Student: The target is lactoylglutathione lyase from Bacilli, possibly just one domain of it. The site of interest is a set of strands and their adjoining loops, and the design is a 63-residue minibinder.

Target sequence: MVYIIQKLGQVMLYVNDQAGAVSFWTEKAGFVVIAEEDHGQGMRSIEIAPAAQSATTLVLHNKELVAKMSPELNLGTPSLMFFADDVERLYAEFTEKGITVGELVDLPMGKVFNFADDEGNYFAVLEKN

Starting binder: NGLTPEEQEEYSRVTIEAIERFIKKIAKQLAELDPGDEKKVTELRTSIHQLNTLIEILDWILN

Backbone model:
């Protein structure tokens, strides 16, 4: 039995509109739904990832409901850095789909840009291999 | 890239300092902006987030 941390498994994203967030991540950002669980009382978690075999997933939760159940929990969006191998093509695709994007910046370690979801939460994509 | 290790470190440090000053200028513009100008608010917020990402990456280069 393993006694050490093996990997980062899930990151929680707290959103105002879960259905809208699922649509943004799947229809615009190219993510897929991995699982959905109904915890009762309107509490639903929706797990998404870039691919079905992704090692780390994002779990969408309703921000208002979580705030009521856990008023001291930090519901802010974490600073997430996604990796992609063809960031220039991804940038063009996000722009075409109407996603709010910053500038595509060419750094020594690779290209990088920021984007926002439909609720104004920001993320970054950095070019890796 | 033609720079010595010391020159690369100085470039990154100076660049971070310049970006931090630019962020402060944008934050001031955002605070003074009519909040109903949603397009401009989005543009300035996007710029701030992108600049913070660049600082984070440049800080990795320095460490």
């Amino acid at each position: 039995m393993v006694y050490i941390i093996q990997k980062l498994g899930q990151v929680m994203l707290y959103v105002n509109d879960q259905a809208g967030a699922v649509s943004f991540w799947t229809e615009k950002a190219g993510f897929v739904v991995i699982a959905e669980e109904d915890h009762g009382q309107g509490m639903r978690s929706i797990e998404i990832a870039p691919a079905a075999q992704s090692a780390t997933t994002l779990v969408l939760h309703n921000k208002e409901l979580v705030a009521k159940m856990s008023p001291e929990l930090n519901l802010g969006t974490p600073s997430l850095m996604f990796f992609a191998d063809d960031v220039e093509r991804l940038y063009a695709e996000f722009t075409e789909k109407g996603i709010t994007v910053g500038e595509l910046v060419d750094l020594p370690m690779g290209k990088v840009f920021n984007f926002a979801d439909d609720e104004g939460n920001y993320f970054a994509v950095l070019e890796k291999n | 890239n033609g720079l010595t290790p010391e020159e690369q470190e100085e470039y990154s440090r100076v660049t971070i300092e310049a970006i931090e000053r630019f962020i402060k200028k944008i934050a001031k513009q955002l605070a003074e902006l009519d909040p109903g100008d949603e397009k401009k608010v989005t543009e300035l917020r996007t710029s701030i987030h992108q600049l913070n990402t660049l600082i984070e990456i440049l800080d990795w280069i320095l460490n």

Tutor: The structures here are modeled, so read every effect on binding as a prediction and not a measurement. Each variant is built on the current lead and compared with it. At first that is the starting binder, which has no reliable placement on the target.

Student: Is the I57Y variant a gain, a loss or neutral for binding?

Tutor: A predicted loss. In the binder's second helix, the branched aliphatic Ile57 becomes a larger aromatic residue with a hydroxyl. Neither version has a dependable pose, so no particular contact explains the drop, and the mutation is left behind.

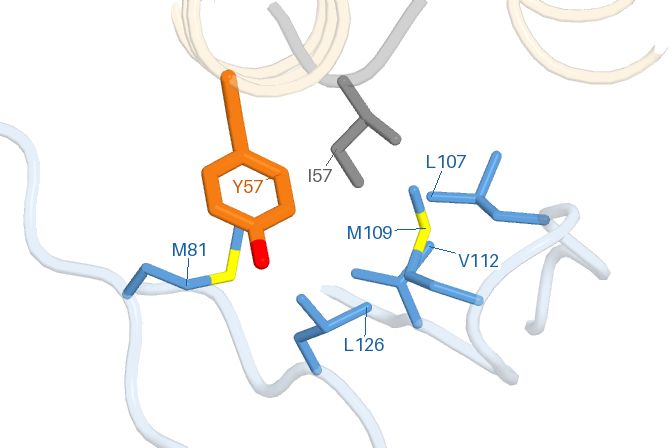
I57Y, with the old side chain in gray, the new one in orange, and target Met81, Leu107, Met109, Val112 and Leu126 in blue. Here and below, any dashes link polar atoms that lie close in one sampled model; only those that persist from model to model count as bonds in the text.

Student: True or false: A18T strengthens binding to the target.

Tutor: False; predicted binding is essentially unchanged. Threonine adds a hydroxyl and a methyl group to binder Ala18, in the first helix. The placement stays uncertain, and the starting binder remains the current lead.

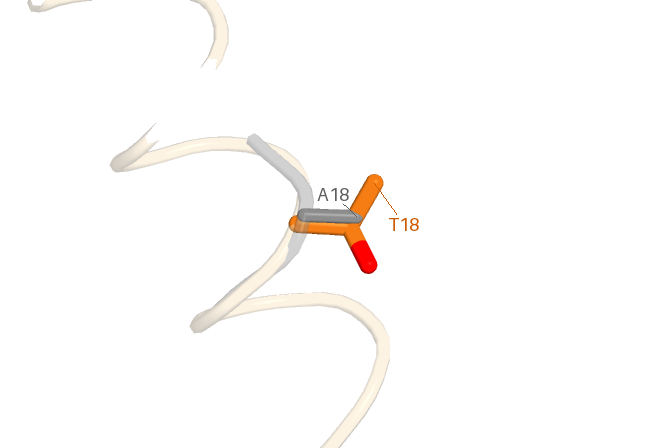
A18T, with no target residue near enough to be drawn.

Student: Suppose I say H49N/T53I/I57Y/I61L would impair recognition of the target. True?

Tutor: True, recognition is expected to suffer. Along the second helix, His49 becomes a smaller amide, Thr53 loses its hydroxyl, Ile57 turns aromatic and Ile61 changes its branching. I57Y is unfavorable alone and may contribute, but without a trustworthy pose I can't divide up the blame. None is kept.

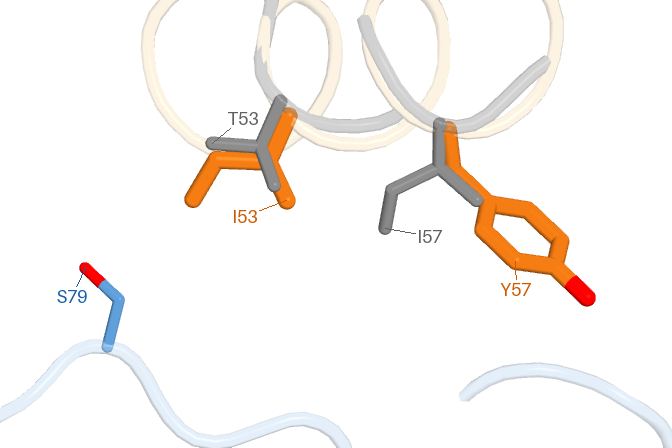
I57Y and T53I with target Ser79, the old binder laid onto the new pose.

Student: How would you label R45K/T53I/L54G/I57V: gain, loss or neutral?

Tutor: Loss, by prediction, so the set is dropped. All four lie in the second helix. Position 45 stays positive, 53 becomes nonpolar, 54 loses its side chain and 57 shrinks. Glycine tends to destabilize helices, which is one possible cause, but the pose is unresolved and this variant isolates none of the four.

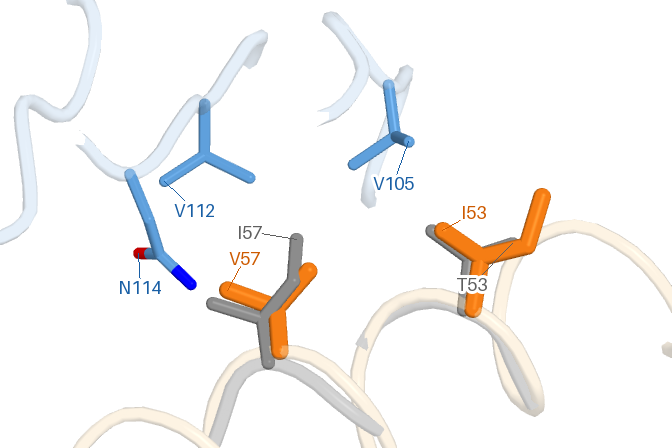
I57V and T53I with target Val105, Val112 and Asn114, the old binder superimposed on the new pose.

Student: True or false: T46Q makes binding stronger.

Tutor: False; computed binding gets weaker. Binder Thr46, in the second helix, trades a short hydroxyl-bearing side chain for a longer, more flexible amide. Staying polar is apparently not enough, though there are no reliable contacts to say why. Threonine stays.

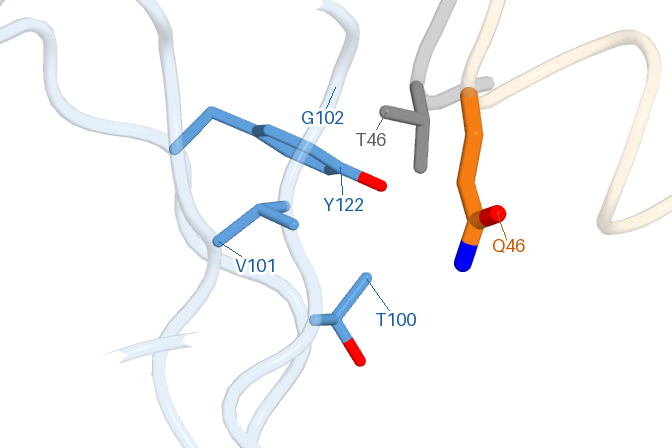
T46Q with target Thr100, Val101, Gly102 and Tyr122.

Student: My statement is that Q50R would impair recognition. True?

Tutor: True, modeled recognition is impaired. Arginine brings extra length and a positive charge to the middle of the second helix, in place of neutral Gln50. The binder still has no settled position, so the cause is open and glutamine is retained.

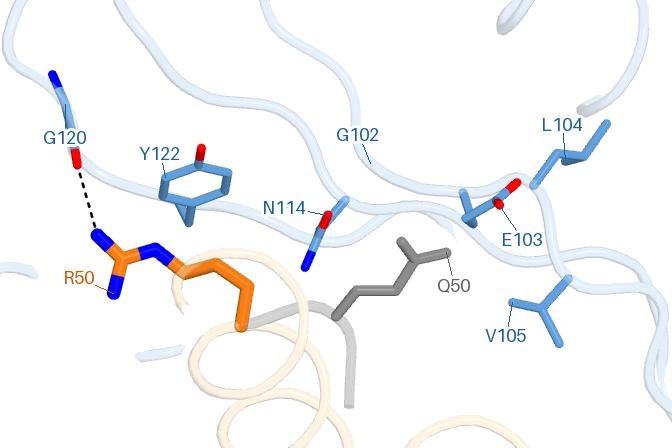
Q50R with target residues including Gly102, Glu103, Val105, Asn114 and Tyr122.

Student: Gain, loss or neutral for T42V/H49Q/Q50Y/L54I?

Tutor: The prediction is a loss. In the second helix, Thr42 swaps its hydroxyl for a methyl, His49 becomes an amide, Gln50 becomes aromatic and Leu54 branches closer to the backbone. No credible interface emerges to explain the result, and the current lead stands.

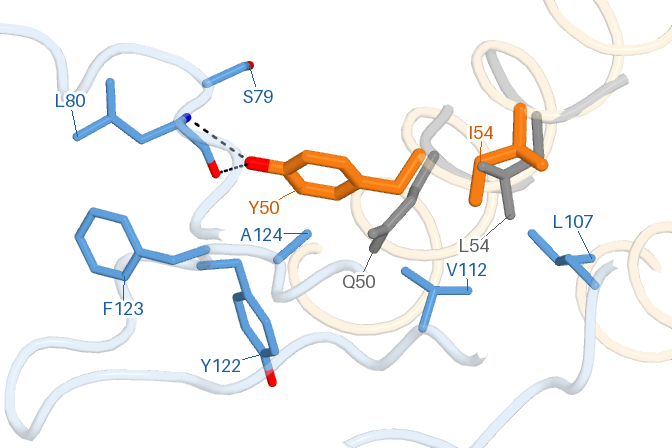
Q50Y and L54I with target residues including Leu107, Val112 and Tyr122, the old binder overlaid on the new pose.

Student: True or false: Q50Y alone strengthens binding.

Tutor: False; binding is predicted to stay about the same, and the pose remains uncertain. Position 50 tolerates a neutral ring better than it does arginine. That suggests the previous loss involves the other three mutations, or their combination with this one. Q50Y is not carried forward.

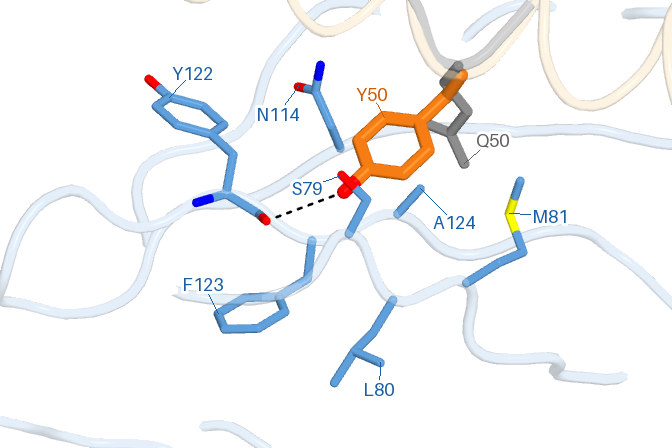
Q50Y with target residues including Met81, Asn114 and Tyr122, the old binder laid onto the new pose.

Student: Would it be true to say that T42I impairs recognition?

Tutor: Yes, the prediction has recognition worsening. Binder Thr42, early in the second helix, keeps its branched shape but becomes larger and entirely nonpolar. With neither version firmly placed, I can't tie that to a contact. The mutation is discarded.

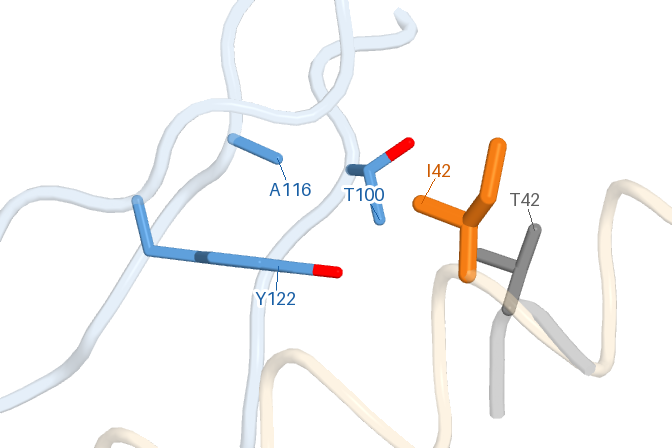
T42I with target Thr100, Ala116 and Tyr122.

Student: Which label fits I57K: gain, loss or neutral?

Tutor: Loss, as modeled. This puts a flexible, charged side chain in place of the binder's hydrophobic Ile57. Since tyrosine also does worse, I infer that this second-helix position prefers a compact nonpolar residue, although these poses are too uncertain to confirm it. Isoleucine stays.

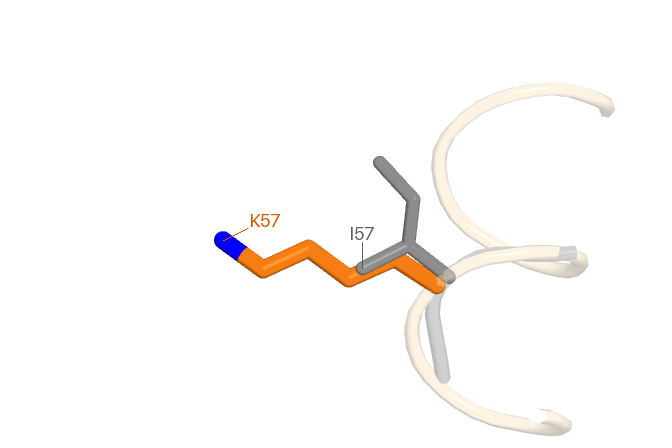
I57K, with the old binder superimposed on the new pose and no target residue close enough to show.

Student: True or false: T42Y improves binding.

Tutor: False; binding is expected to weaken. Tyrosine offers a hydroxyl, as binder Thr42 does, but on a large ring. Both it and isoleucine are bulkier than threonine, so size may matter, though there is again no dependable pose. The starting binder is still the current lead.

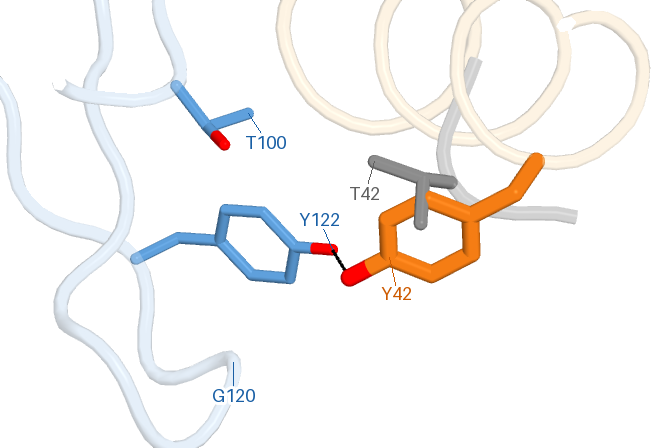
T42Y with target Thr100, Gly120 and Tyr122.

Student: Here is a statement: R45K on its own would impair recognition. True?

Tutor: Not true; predicted recognition improves greatly, and this variant becomes the current lead. The binder now has a well-defined pose, in which Lys45 of the second helix rests against target Tyr122. Lysine keeps the positive charge but replaces arginine's broad guanidinium with a small amine, and its methylene chain may fit more easily against the ring. That one contact hardly explains so large a change. The same mutation appears in the unfavorable R45K/T53I/L54G/I57V variant, so companions can hide a useful change.

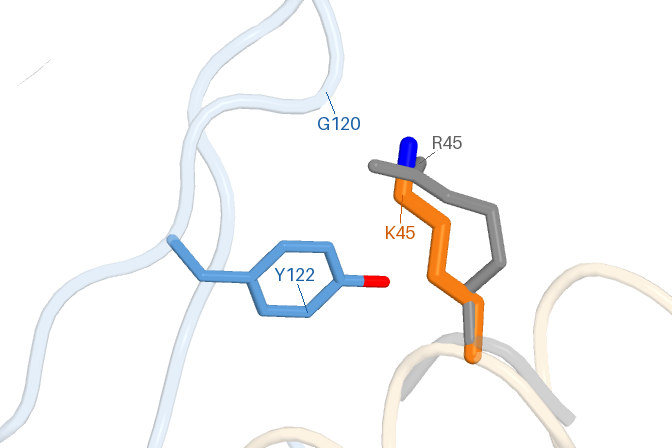
R45K with target Gly120 and Tyr122.

Student: On that new lead, label K25Y as gain, loss or neutral.

Tutor: A computed loss. Binder Lys25, in the first helix, forms a salt bridge with Glu103 in a target loop, whereas Tyr25 makes no lasting contact with the target. An uncharged ring cannot replace that charge pairing, which probably accounts for the decline. Lys25 is kept.

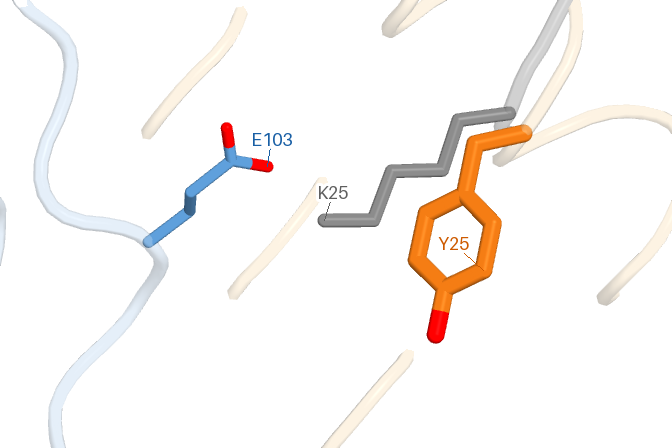
K25Y with target Glu103.

Student: True or false: A18T/P35E/K40S/L54F strengthens binding.

Tutor: True, predicted binding improves, and all four mutations pass into the current lead. In the second helix, Leu54 lies against target Leu107, while Phe54 reaches both Val105 and Leu107. In the first helix, Ala18 only grazes those two target residues, while Thr18 sits against Leu107. Binder positions 35, in the loop, and 40, in the second helix, make no persistent target contact before or after.

Student: Can the gain be assigned to any one of them?

Tutor: No. Fuller coverage of the target's hydrophobic strand by Phe54 and Thr18 is a plausible reason, but A18T alone is neutral in the starting binder, and the others are not isolated. There are costs too: binder Gln50 loses its packing against target Glu103, and binder Ile57 loses its packing against target Val112.

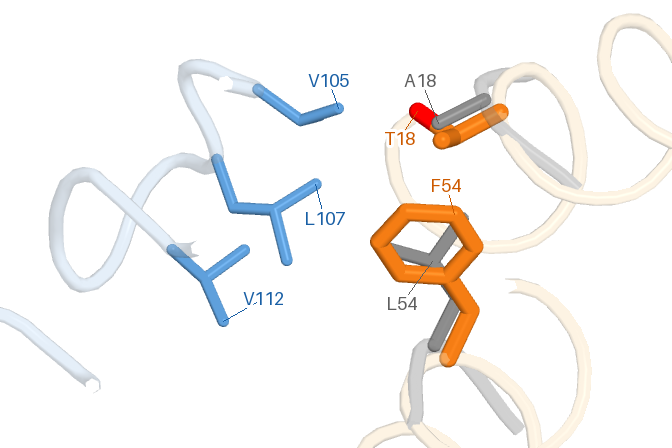
L54F and A18T with target Val105, Leu107 and Val112.

Student: Suppose I claim that K45R, which restores arginine, would impair recognition. True?

Tutor: Not true; modeled recognition stays about steady. In the current lead, Lys45 only brushes target Tyr122, and Arg45 instead makes a hydrogen bond to the backbone of target Gly120. One modest interaction may be standing in for another. Lysine's large advantage thus seems to depend on the rest of the binder, perhaps fading once other contacts hold the pose. The current lead keeps Lys45.

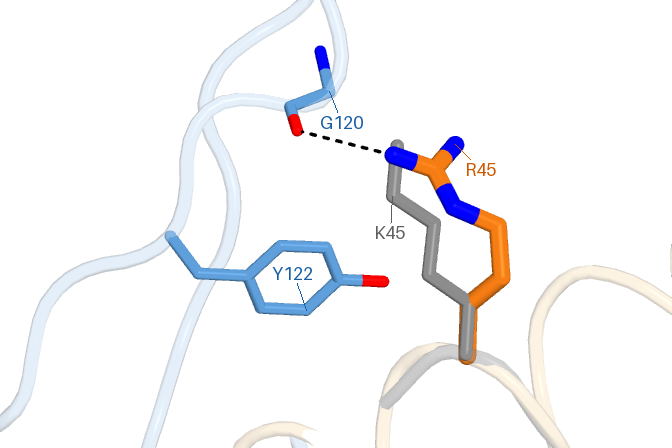
K45R with target Gly120 and Tyr122.

Student: Is V14Y/F22V/T42K/T46Y a gain, a loss or neutral?

Tutor: A large predicted loss, and the binder no longer has a reliable placement. In the current lead's first helix, Val14 rests on target Pro108, and Phe22 lies against target Glu103 and Val105. In its second helix, Thr42 lightly touches target Thr100 and Tyr122, while Thr46 both packs against and hydrogen-bonds to that tyrosine. The mutations enlarge three small side chains and remove the ring at position 22. Crowding and lost packing could both contribute, but no single mutation can be blamed, and none is adopted.

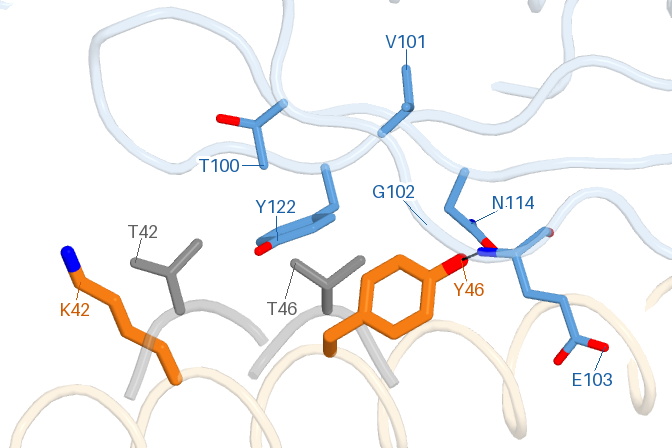
T46Y and T42K with target residues including Thr100, Glu103, Asn114 and Tyr122.

Student: Which design comes out best overall?

Tutor: The one carrying A18T/P35E/K40S/R45K/L54F. It is predicted to bind far better than the starting binder, and its interface is modeled with confidence.

Final binder: NGLTPEEQEEYSRVTIETIERFIKKIAKQLAELDEGDEKSVTELKTSIHQLNTFIEILDWILN

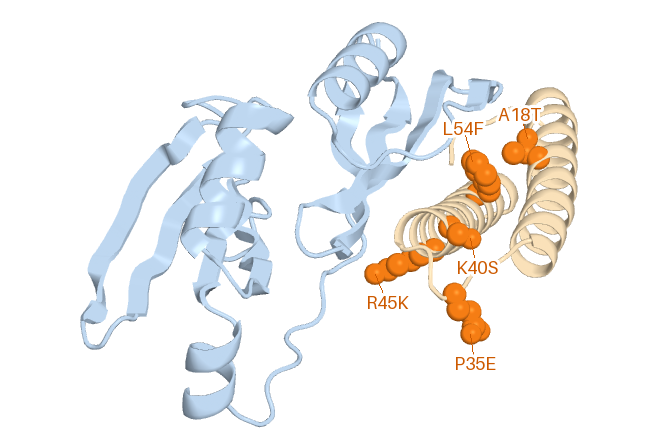
The whole final complex, with the target in pale blue, the binder in pale orange and the side chains that differ from the start as orange spheres.

Student: So what does this target want from a binder?

Tutor: The predictions favor two helices that cover its hydrophobic patch with a mix of rings and compact side chains. Binder Phe22 and Phe54 cover target Val105, and binder Thr18, Phe54 and Ile57 gather around target Leu107. Ile57 also reaches target Met81 and Met109. On the target's loop, Pro108 meets binder Tyr11 and Val14, and Met109 meets binder Tyr11 and Ile61.

Around that patch, they favor matched polar partners. The binder's positive Arg21 and Lys25 pair with target Glu103, while binder Gln50 hydrogen-bonds to that residue's backbone and lies against target Gly102 and Asn114. Binder Thr46, Thr53 and Glu56 hydrogen-bond to target Tyr122, Asn114 and Ser79 respectively, and binder His49 adds packing against Tyr122. Many of these roles rest on the final model alone, without a single mutation to check them.

At binder position 45, the predictions favor lysine in the starting sequence, though arginine does about as well in the final one. They argue against trading the charge at 25 for a ring, enlarging the threonines at 42 and 46, placing arginine at 50, or replacing the compact, nonpolar Ile57 with tyrosine or lysine.